Designing a nanobody against the protease Prp

The target is the ribosomal processing cysteine protease Prp: MVEITYREIRNGFELKAEGHCRYAEKGKDIACAGVSTLIVALAKTLEENENKLKIPALIIVEDGYALICAYPKKRYYKEIASAFETVKQGVSWLSEEFEKNVKKLF

The starting nanobody, numbered sequentially rather than by an antibody scheme, is: QVQLQESGGGLVQAGGSLRLSCAASGRISSNFLMGWFRQAPGKEREFVTAIFWRFGTTNYADSVKGRFTISRDNAKNTAYLQMNSLKPEDTAVYYCAGNDVDRGPYEEDIAYWGQGTQVTVSS

Computed backbone of the complex, before any changes:
């Protein structure tokens, strides 16, 4: 099972994913592939928009562990928030469709 | 409780190199985030770099990318900052910082600070 947390932290946003998301069993881990895609998409979006952040985003993507923290500049707060909201919506959908594999904790 | 002991500062000519060290007391969690901030005279303290202990994942401010390298030695609970191609603009007090990774590297969330080490780069 992969557990996903999201929280608005002081001056920024945090998304965390923990649990095993392995592609070793083809077709059985569609939910984990979906989570991984959302995480990578958010990471790449933040890397492409680094100039809109107070500091470079903290991006950790490892087997069984992902953490993304972003601290947007004030004038870009809503834009960065929207990127996280898109991922939150994807996680919410995955948690409903694959409730045995994806747990939303936000 | 973690205490951070810094060393390695000094005076160097522009284009030169220095290596900073930051030793953590006791054993640190694999979820520990360690790194440096710096503060130039009359300026606010700014993020320089960080390393996540568990995976060795690094993060750098744009102003130091390609010139500074952070690394760690797990056996010594020590982080190192190799500073190459130093510029007068790098002159600052460098503060080692540590935090739980879930709190990130943003200054207002830092739990542990070192005493600070002066780095001076002359032209």
């Amino acid at each position: 099972m992969v557990e996903i947390t999201y929280r608005e932290i002081r001056n920024g946003f945090e998304l965390k994913a923990e649990g095993h998301c392995r592609y070793a069993e083809k077709g059985k881990d569609i939910a984990c592939a979906g989570v991984s895609t959302l995480i990578v998409a958010l990471a790449k979006t933040l890397e492409e928009n680094e100039n809109k952040l107070k500091i470079p985003a903290l991006i950790i993507v490892e087997d069984g562990y992902a953490l993304i923290c972003a601290y947007p500049k004030k004038r870009y707060y809503k834009e960065i928030a929207s990127a996280f909201e898109t991922v939150k919506q994807g996680v919410s959908w995955l948690s409903e469709e694959f409730e045995k594999n994806v747990k939303k904790l936000f | 409780q973690v205490q951070l002991q810094e060393s390695g500062g000094g005076l160097v000519q522009a284009g030169g190199s220095l290596r900073l060290s930051c030793a953590a007391s006791g054993r640190i969690s694999s979820n520990f985030l360690m790194g440096w901030f710096r503060q130039a005279p009359g300026k606010e303290r700014e993020f320089v770099t960080a390393i996540f202990w568990r995976f060795g994942t690094t993060n750098y401010a744009d102003s130091v990318k390609g010139r500074f390298t952070i690394s760690r030695d797990n056996a010594k609970n020590t982080a190192y900052l190799q500073m190459n191609s130093l510029k007068p603009e790098d002159t600052a007090v460098y503060y080692c910082a540590g935090n739980d990774v879930d709190r990130g590297p943003y200054e207002e969330d830092i739990a542990y600070w070192g005493q600070g080490t002066q780095v001076t780069v002359s032209s």

Every structure and every verdict on binding here comes from a computed prediction, not a measurement.

The first mutant combines R103P and Y106R, which together likely disfavor complex formation. Both sit in the binder's CDR3 loop, where Arg103 makes a backbone hydrogen bond to target Tyr71, and Tyr106 rests against target Asn11, Lys54 and Tyr71. The mutant has no reliable modelled pose, though proline may restrict the loop and arginine may fit poorly beside a lysine. The starting design remains the parent sequence, the best so far and the one on which new substitutions are made.

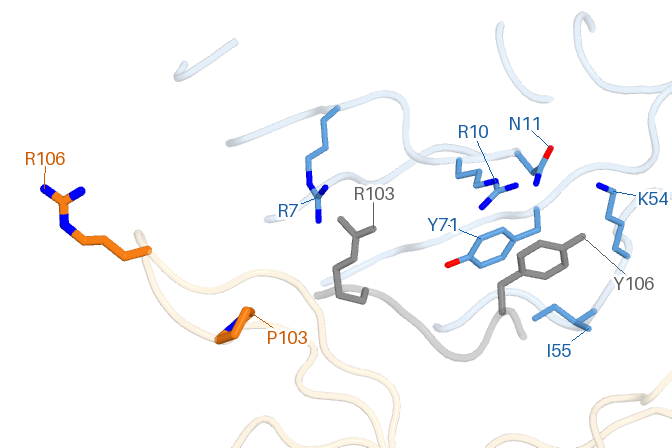
R103P and Y106R laid onto the parent's pose near target Asn11, Lys54 and Tyr71, with old side chains in gray, new ones in orange and target residues in blue. These views use one predicted model apiece and draw its polar contacts as dashes; the text follows the consensus of the predictions, so the two can differ.

The predicted effect of F52I with Y106G, judged against the parent sequence, is a large reduction in binding. Binder Phe52, in CDR2, lies against target Ile60 and Tyr65, so this mutant gives up aromatic rings on two separate patches. Lost packing is a plausible cause, but the complex cannot be modelled with confidence.

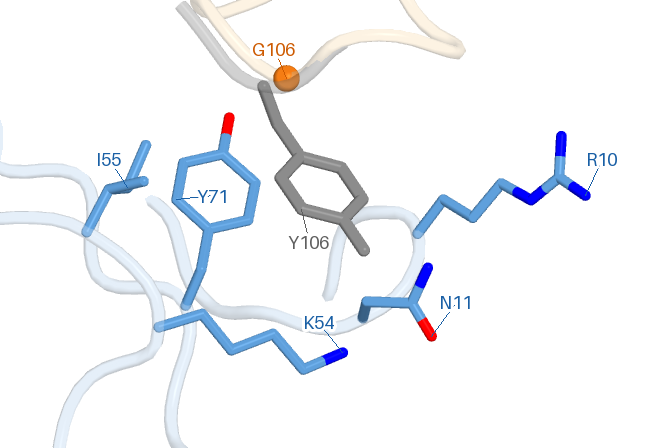
Y106G laid onto the parent's pose, near target Asn11, Lys54 and Tyr71.

For N59S, the computed result is tighter binding. In CDR2, Asn59 donates a hydrogen bond to the backbone of target Pro56, whereas serine only grazes Pro56 and Ala57. Elsewhere, binder Leu33 now meets target Leu58, and binder Tyr106 reaches target Ile55, suggesting that the nanobody settles better against these hydrophobic residues. N59S joins the parent sequence.

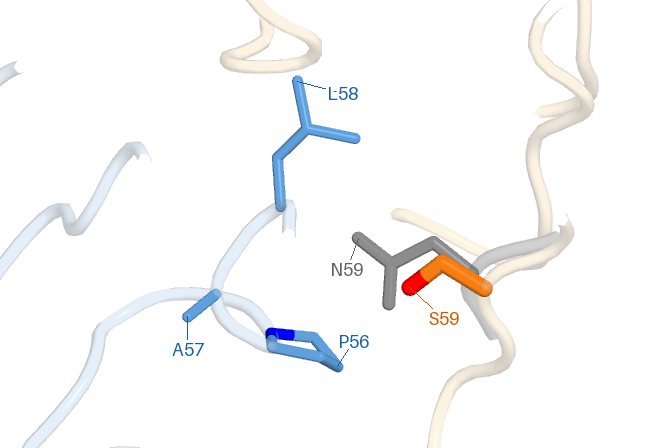
N59S beside target Pro56, Ala57 and Leu58.

Introducing S59W and D102Y into the binder sharply decreases its predicted affinity. In CDR3, Asp102 has a backbone hydrogen bond to target Arg7 and a salt bridge to target Lys16, although it also sits near the like charge of target Glu14. With two bulky rings added at once and no dependable pose, neither substitution can be singled out.

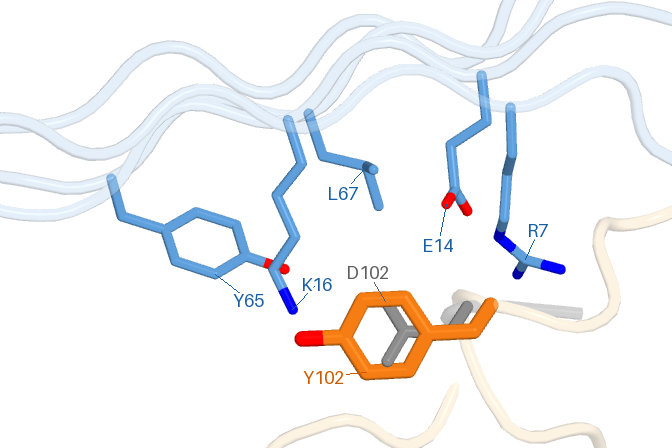
D102Y laid onto the parent's pose, near target Arg7, Glu14 and Lys16.

V101I greatly weakens predicted affinity. Val101, in the binder's CDR3, touches target Leu67, and isoleucine keeps that contact while reaching target Leu58. However, binder Leu33 and Pro105 both lose Leu58, and binder Tyr106 loses target Ile55. The extra methyl group may unsettle the surrounding packing, at a cost that a new contact between binder Asp109 and target Arg10 does not repay.

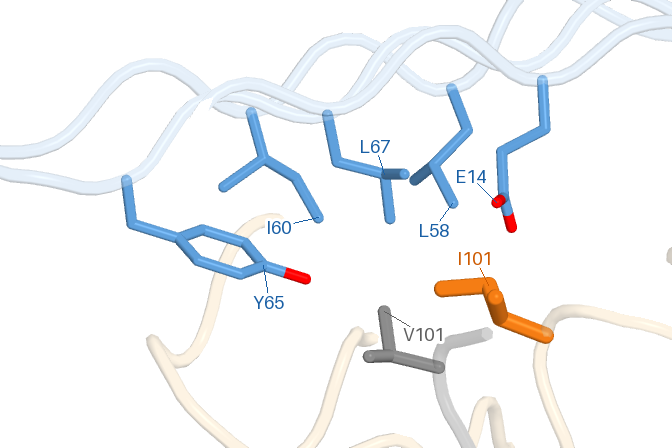
V101I among target Leu58, Ile60 and Leu67.

Together, D102Y and Y106Q likely disfavor complex formation strongly. The first removes the binder's charge partner for target Lys16. The second removes a tyrosine that hydrogen-bonds to target Lys54 and lies against Asn11, Ile55 and Tyr71. No trustworthy pose emerges to show what the replacements do.

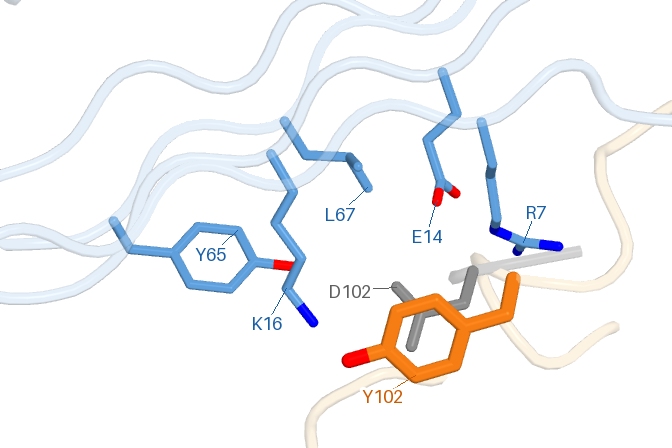
D102Y overlaid on the parent's pose, with target Arg7, Lys16, Tyr65 and Leu67.

The modelled effect of T58A with V101P is a steep drop in binding. Binder Thr58, in CDR2, has no consistent contact with the target, while Val101 leans on target Leu67. Proline could distort CDR3, but the mutant's placement is uncertain and a contribution from T58A cannot be excluded.

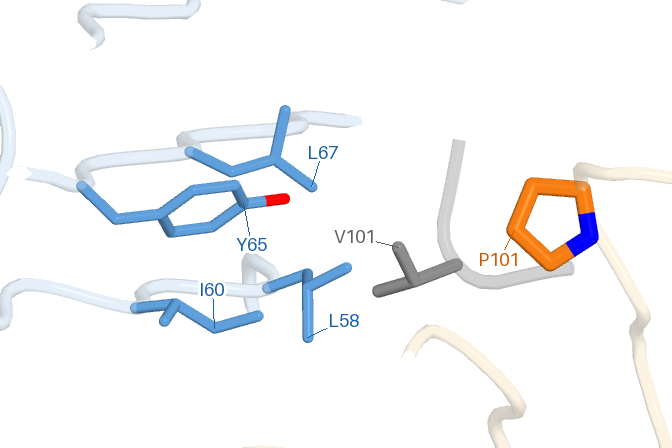
V101P laid onto the parent's pose, near target Leu58, Ile60 and Leu67.

For G104P with Y106G, the calculation gives weaker binding. In CDR3, Gly104 brushes target Leu58 and Tyr71, and proline merely brushes Arg7 instead. Gly106 keeps none of the tyrosine's contacts. The whole binder shifts, losing the salt bridge from its framework Lys65 to target Glu50, the backbone bond from its Asp102 to target Arg7, and the contact of its Pro105 with target Ile55. This stretch of CDR3 seems to help position the rest of the interface.

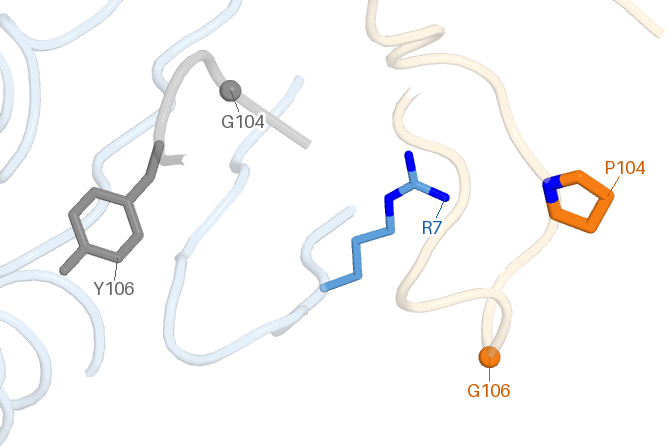
G104P and Y106G near target Arg7, with the old binder laid onto the new pose.

Introducing P105T greatly decreases the binder's expected affinity. The proline ring nestles against target Ile55, Leu58 and Tyr71, and threonine trades that packing for a backbone hydrogen bond to Tyr71. Binder Asp102 gains a salt bridge to target Arg7, but binder Lys65 loses target Glu50 and binder Tyr106 loses target Ile55. The new polar contacts apparently cannot make up for uncovering this hydrophobic patch.

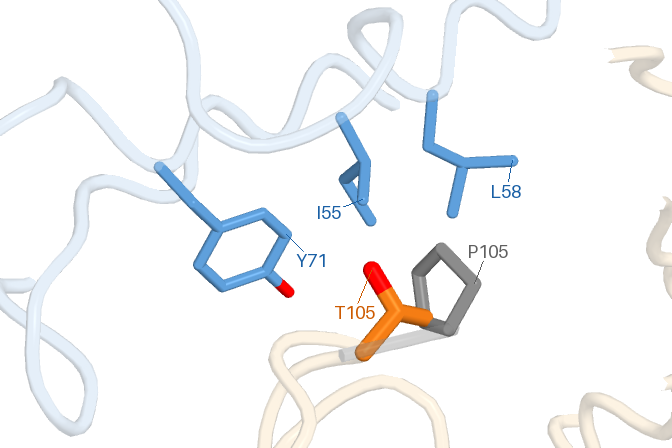
P105T beside target Ile55, Leu58 and Tyr71.

On its own, D102Y severely weakens predicted affinity. Tyrosine cannot reproduce the aspartate's salt bridge to target Lys16, and the mutant finds no convincing pose. This parent sequence may depend on that charge pair to hold CDR3 in place.

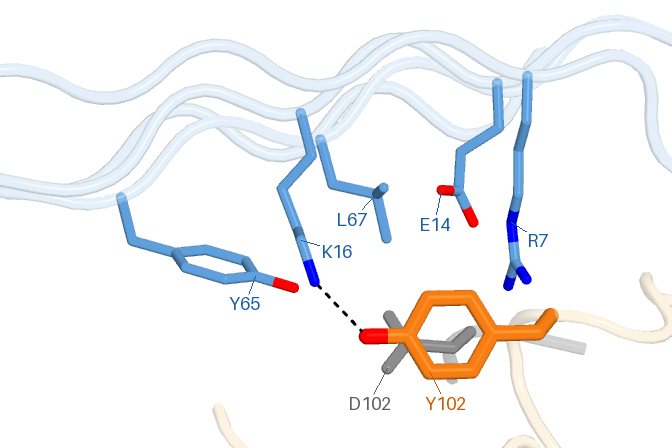
D102Y with target Arg7, Glu14 and Lys16.

The pair S59W and P105W likely favors complex formation. Where binder Ser59 hardly reaches the target, tryptophan lies against target Leu58 and Ile60. Binder Trp105 keeps the proline's contact with Leu58 and makes a backbone hydrogen bond to target Tyr71, though both it and binder Tyr106 lose target Ile55. Large rings plausibly suit this hydrophobic surface, but the gain cannot be divided between them. Both enter the parent sequence.

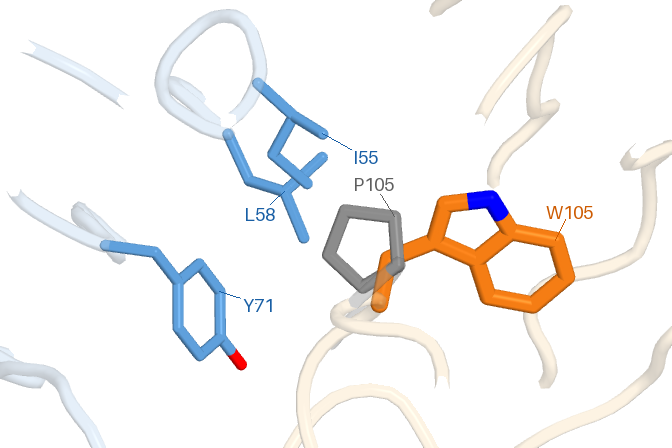
P105W beside target Ile55, Leu58 and Tyr71.

Judged against this new parent sequence, the predicted effect of D102Y is a reduction in binding. Tyrosine retains the backbone bond to target Arg7, rests against target Lys16 and Leu67, and hydrogen-bonds to target Tyr65. It also removes the like charge near target Glu14, yet these gains seem not to offset the lost salt bridge. The penalty is milder than before, perhaps because the tryptophans help hold the binder in place.

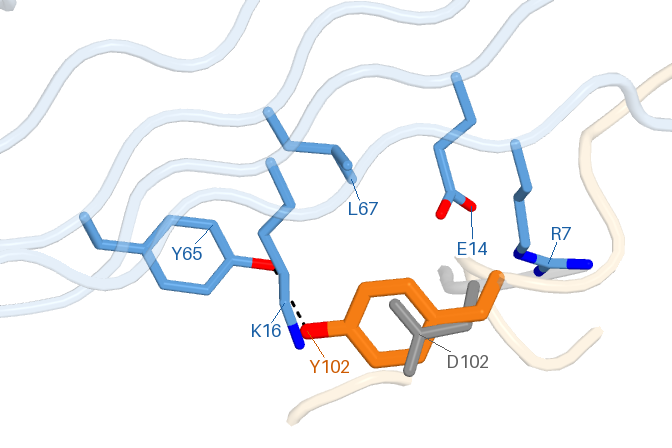
D102Y among target Arg7, Lys16, Tyr65 and Leu67.

For F52D with W105P, the computed result is far weaker binding. Binder Asp52 still touches target Ile60, as phenylalanine does, but placing a charge against a hydrophobic side chain is usually costly. Binder Pro105 contacts target Ile55 in place of Leu58 and lacks the backbone bond to Tyr71. Either change could account for the drop.

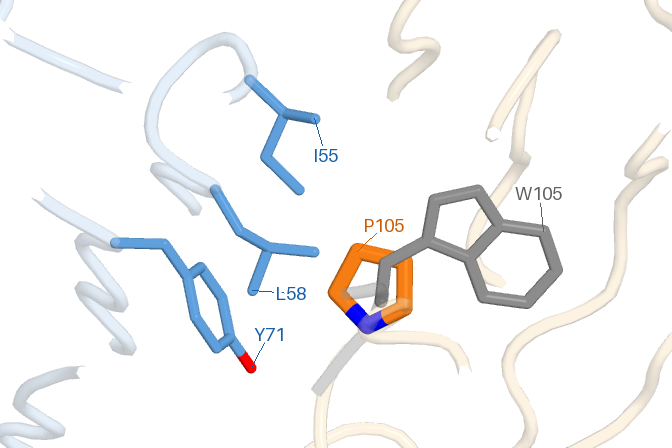
W105P beside target Ile55, Leu58 and Tyr71.

Introducing D102Y and Y106Q into the current parent sequence increases its predicted affinity. Binder Tyr102 again exchanges the salt bridge for packing against target Lys16 and Leu67 and a hydrogen bond to Tyr65. At binder position 106, tyrosine lies against target Lys54 and Tyr71, while glutamine keeps the Tyr71 contact and hydrogen-bonds to Lys54 and the backbone of target Arg10.

Since D102Y alone is unfavorable on this parent, Y106Q makes the difference, at least alongside Tyr102. The same pair fares very poorly before positions 59 and 105 become tryptophan, so its value depends on the rest of the interface. Both substitutions are carried forward.

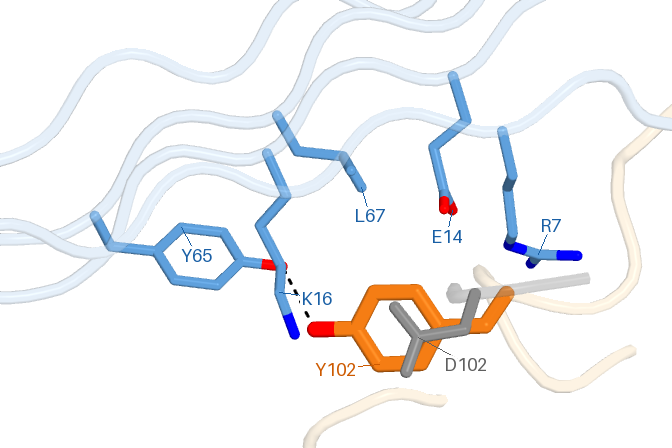
D102Y with target Arg7, Glu14, Lys16, Tyr65 and Leu67.

F55G with G104R greatly weakens modelled affinity. Binder Phe55, in CDR2, covers target Ile60, Glu62 and Tyr65, which glycine has no side chain to do. Binder Gly104 only skims target Tyr71, and arginine there may crowd the loop or limit its flexibility. Without a credible pose, both explanations remain guesses.

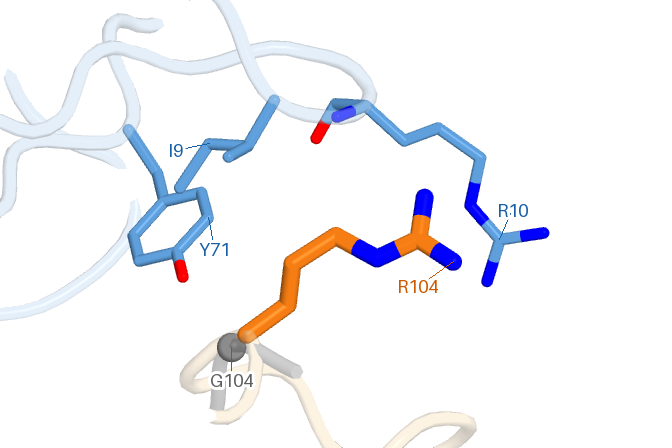
G104R near target Ile9, Arg10 and Tyr71.

F52W and W59Q together likely disfavor complex formation by a wide margin. In the parent sequence, Phe52 and Trp59 both press on target Ile60, and Trp59 also contacts target Leu58 and hydrogen-bonds to the backbone of Ala57. Enlarging one ring while removing the other may spoil their shared fit, although the mutant cannot be placed reliably.

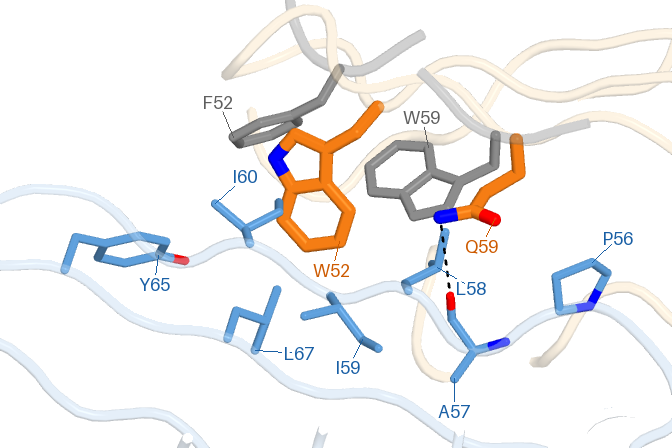
F52W and W59Q near target Ala57, Leu58, Ile60 and Tyr65.

The predicted effect of V101I with W105Y is an improvement in binding. The local contacts scarcely explain it: binder Ile101 touches target Leu67 as valine does, and Tyr105 keeps the contact with target Ile55 and the backbone bond to Tyr71 that tryptophan makes in this parent. Nearby, binder Glu108 gains a salt bridge to target Lys54, while binder Gln106 loses its bond to target Arg10. Both substitutions join the parent sequence, even though V101I alone is very costly in an earlier setting.

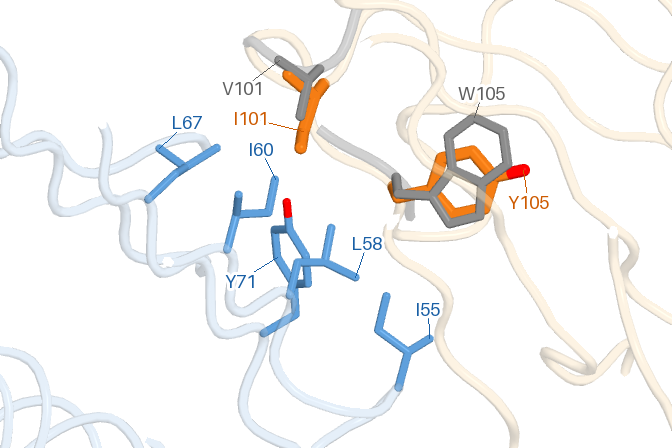
V101I and W105Y with target Ile55, Leu58, Leu67 and Tyr71.

For D109I, the calculation gives weaker binding. Asp109, in the binder's CDR3, forms a salt bridge with target Arg10, and isoleucine can only rest against that arginine. Binder Gln106 regains its bond to the Arg10 backbone, but binder Tyr105 loses its backbone bond to target Tyr71. A matching charge appears more useful here than hydrophobic contact.

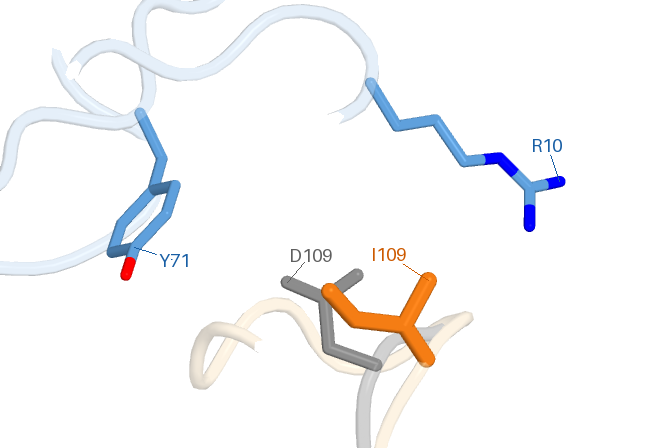
D109I with target Arg10 and Tyr71.

F55I with D109L sharply weakens expected affinity. The binder loses both the flat ring that covers target Ile60, Glu62 and Tyr65 and the charge that pairs with target Arg10. Branched aliphatic side chains probably stand in poorly for these, though the modelled pose is too uncertain to show how.

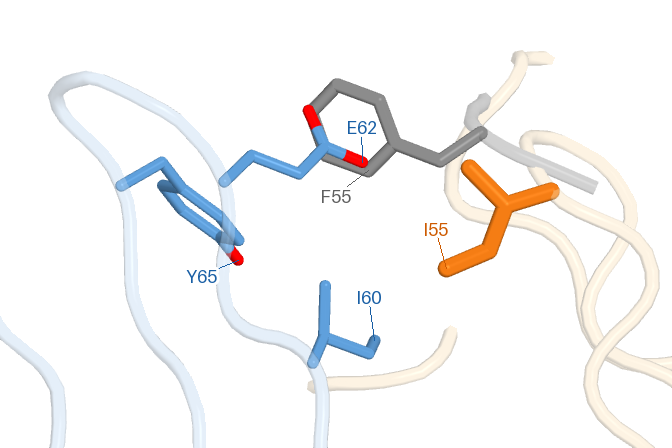
F55I near target Ile60, Glu62 and Tyr65.

The best design overall is the parent sequence reached with V101I and W105Y. Relative to the start it carries N59W, V101I, D102Y, P105Y and Y106Q, and it is predicted to bind far better, with a confidently modelled interface.

Its sequence is: QVQLQESGGGLVQAGGSLRLSCAASGRISSNFLMGWFRQAPGKEREFVTAIFWRFGTTWYADSVKGRFTISRDNAKNTAYLQMNSLKPEDTAVYYCAGNDIYRGYQEEDIAYWGQGTQVTVSS

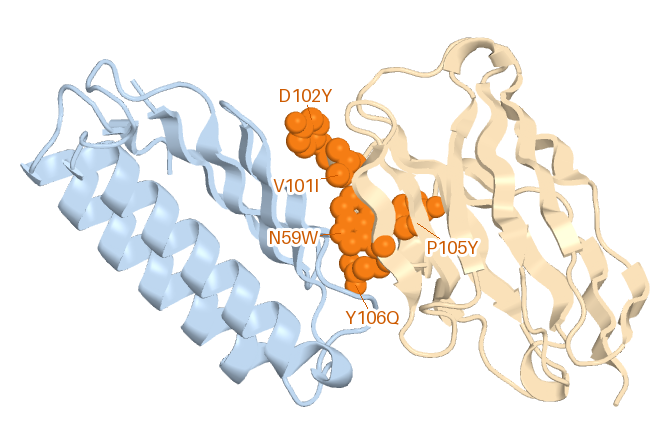
The whole final complex, with the target in pale blue, the binder in pale orange and side chains that differ from the start as orange spheres.

Against Prp, the predictions favor a binder that covers the hydrophobic surface formed by target Ile55, Pro56, Leu58, Ile60 and Leu67, largely with aromatic side chains. Binder Phe52, Phe55 and Trp59 gather around Ile60 with Thr57, framework Phe47 and CDR3 Tyr105 cover Ile55, and an aliphatic residue at binder position 101 meets Leu67.

Around that core, the predictions favor matched polar partners: binder Lys65 for target Glu50, binder Gln106 and Glu108 for target Lys54, and binder Asp109 for target Arg10. Backbone hydrogen bonds tie binder positions 102 and 105 to target Arg7 and Tyr71, respectively. At position 102, aspartate is preferred to tyrosine unless Gln106 and the large rings at 59 and 105 are also present.

The clearest things to avoid, from single substitutions, are a small polar threonine at binder position 105 and a hydrophobic replacement for Asp109. Mutants that replace binder Phe52 or Phe55, put glycine at 106, or put proline at 101, 103 or 104 are also predicted to bind less well, though each carries a second change. Preferences at 101, 102 and 106 shift with the surrounding sequence, so a substitution disfavored on one parent can be worth trying again on another.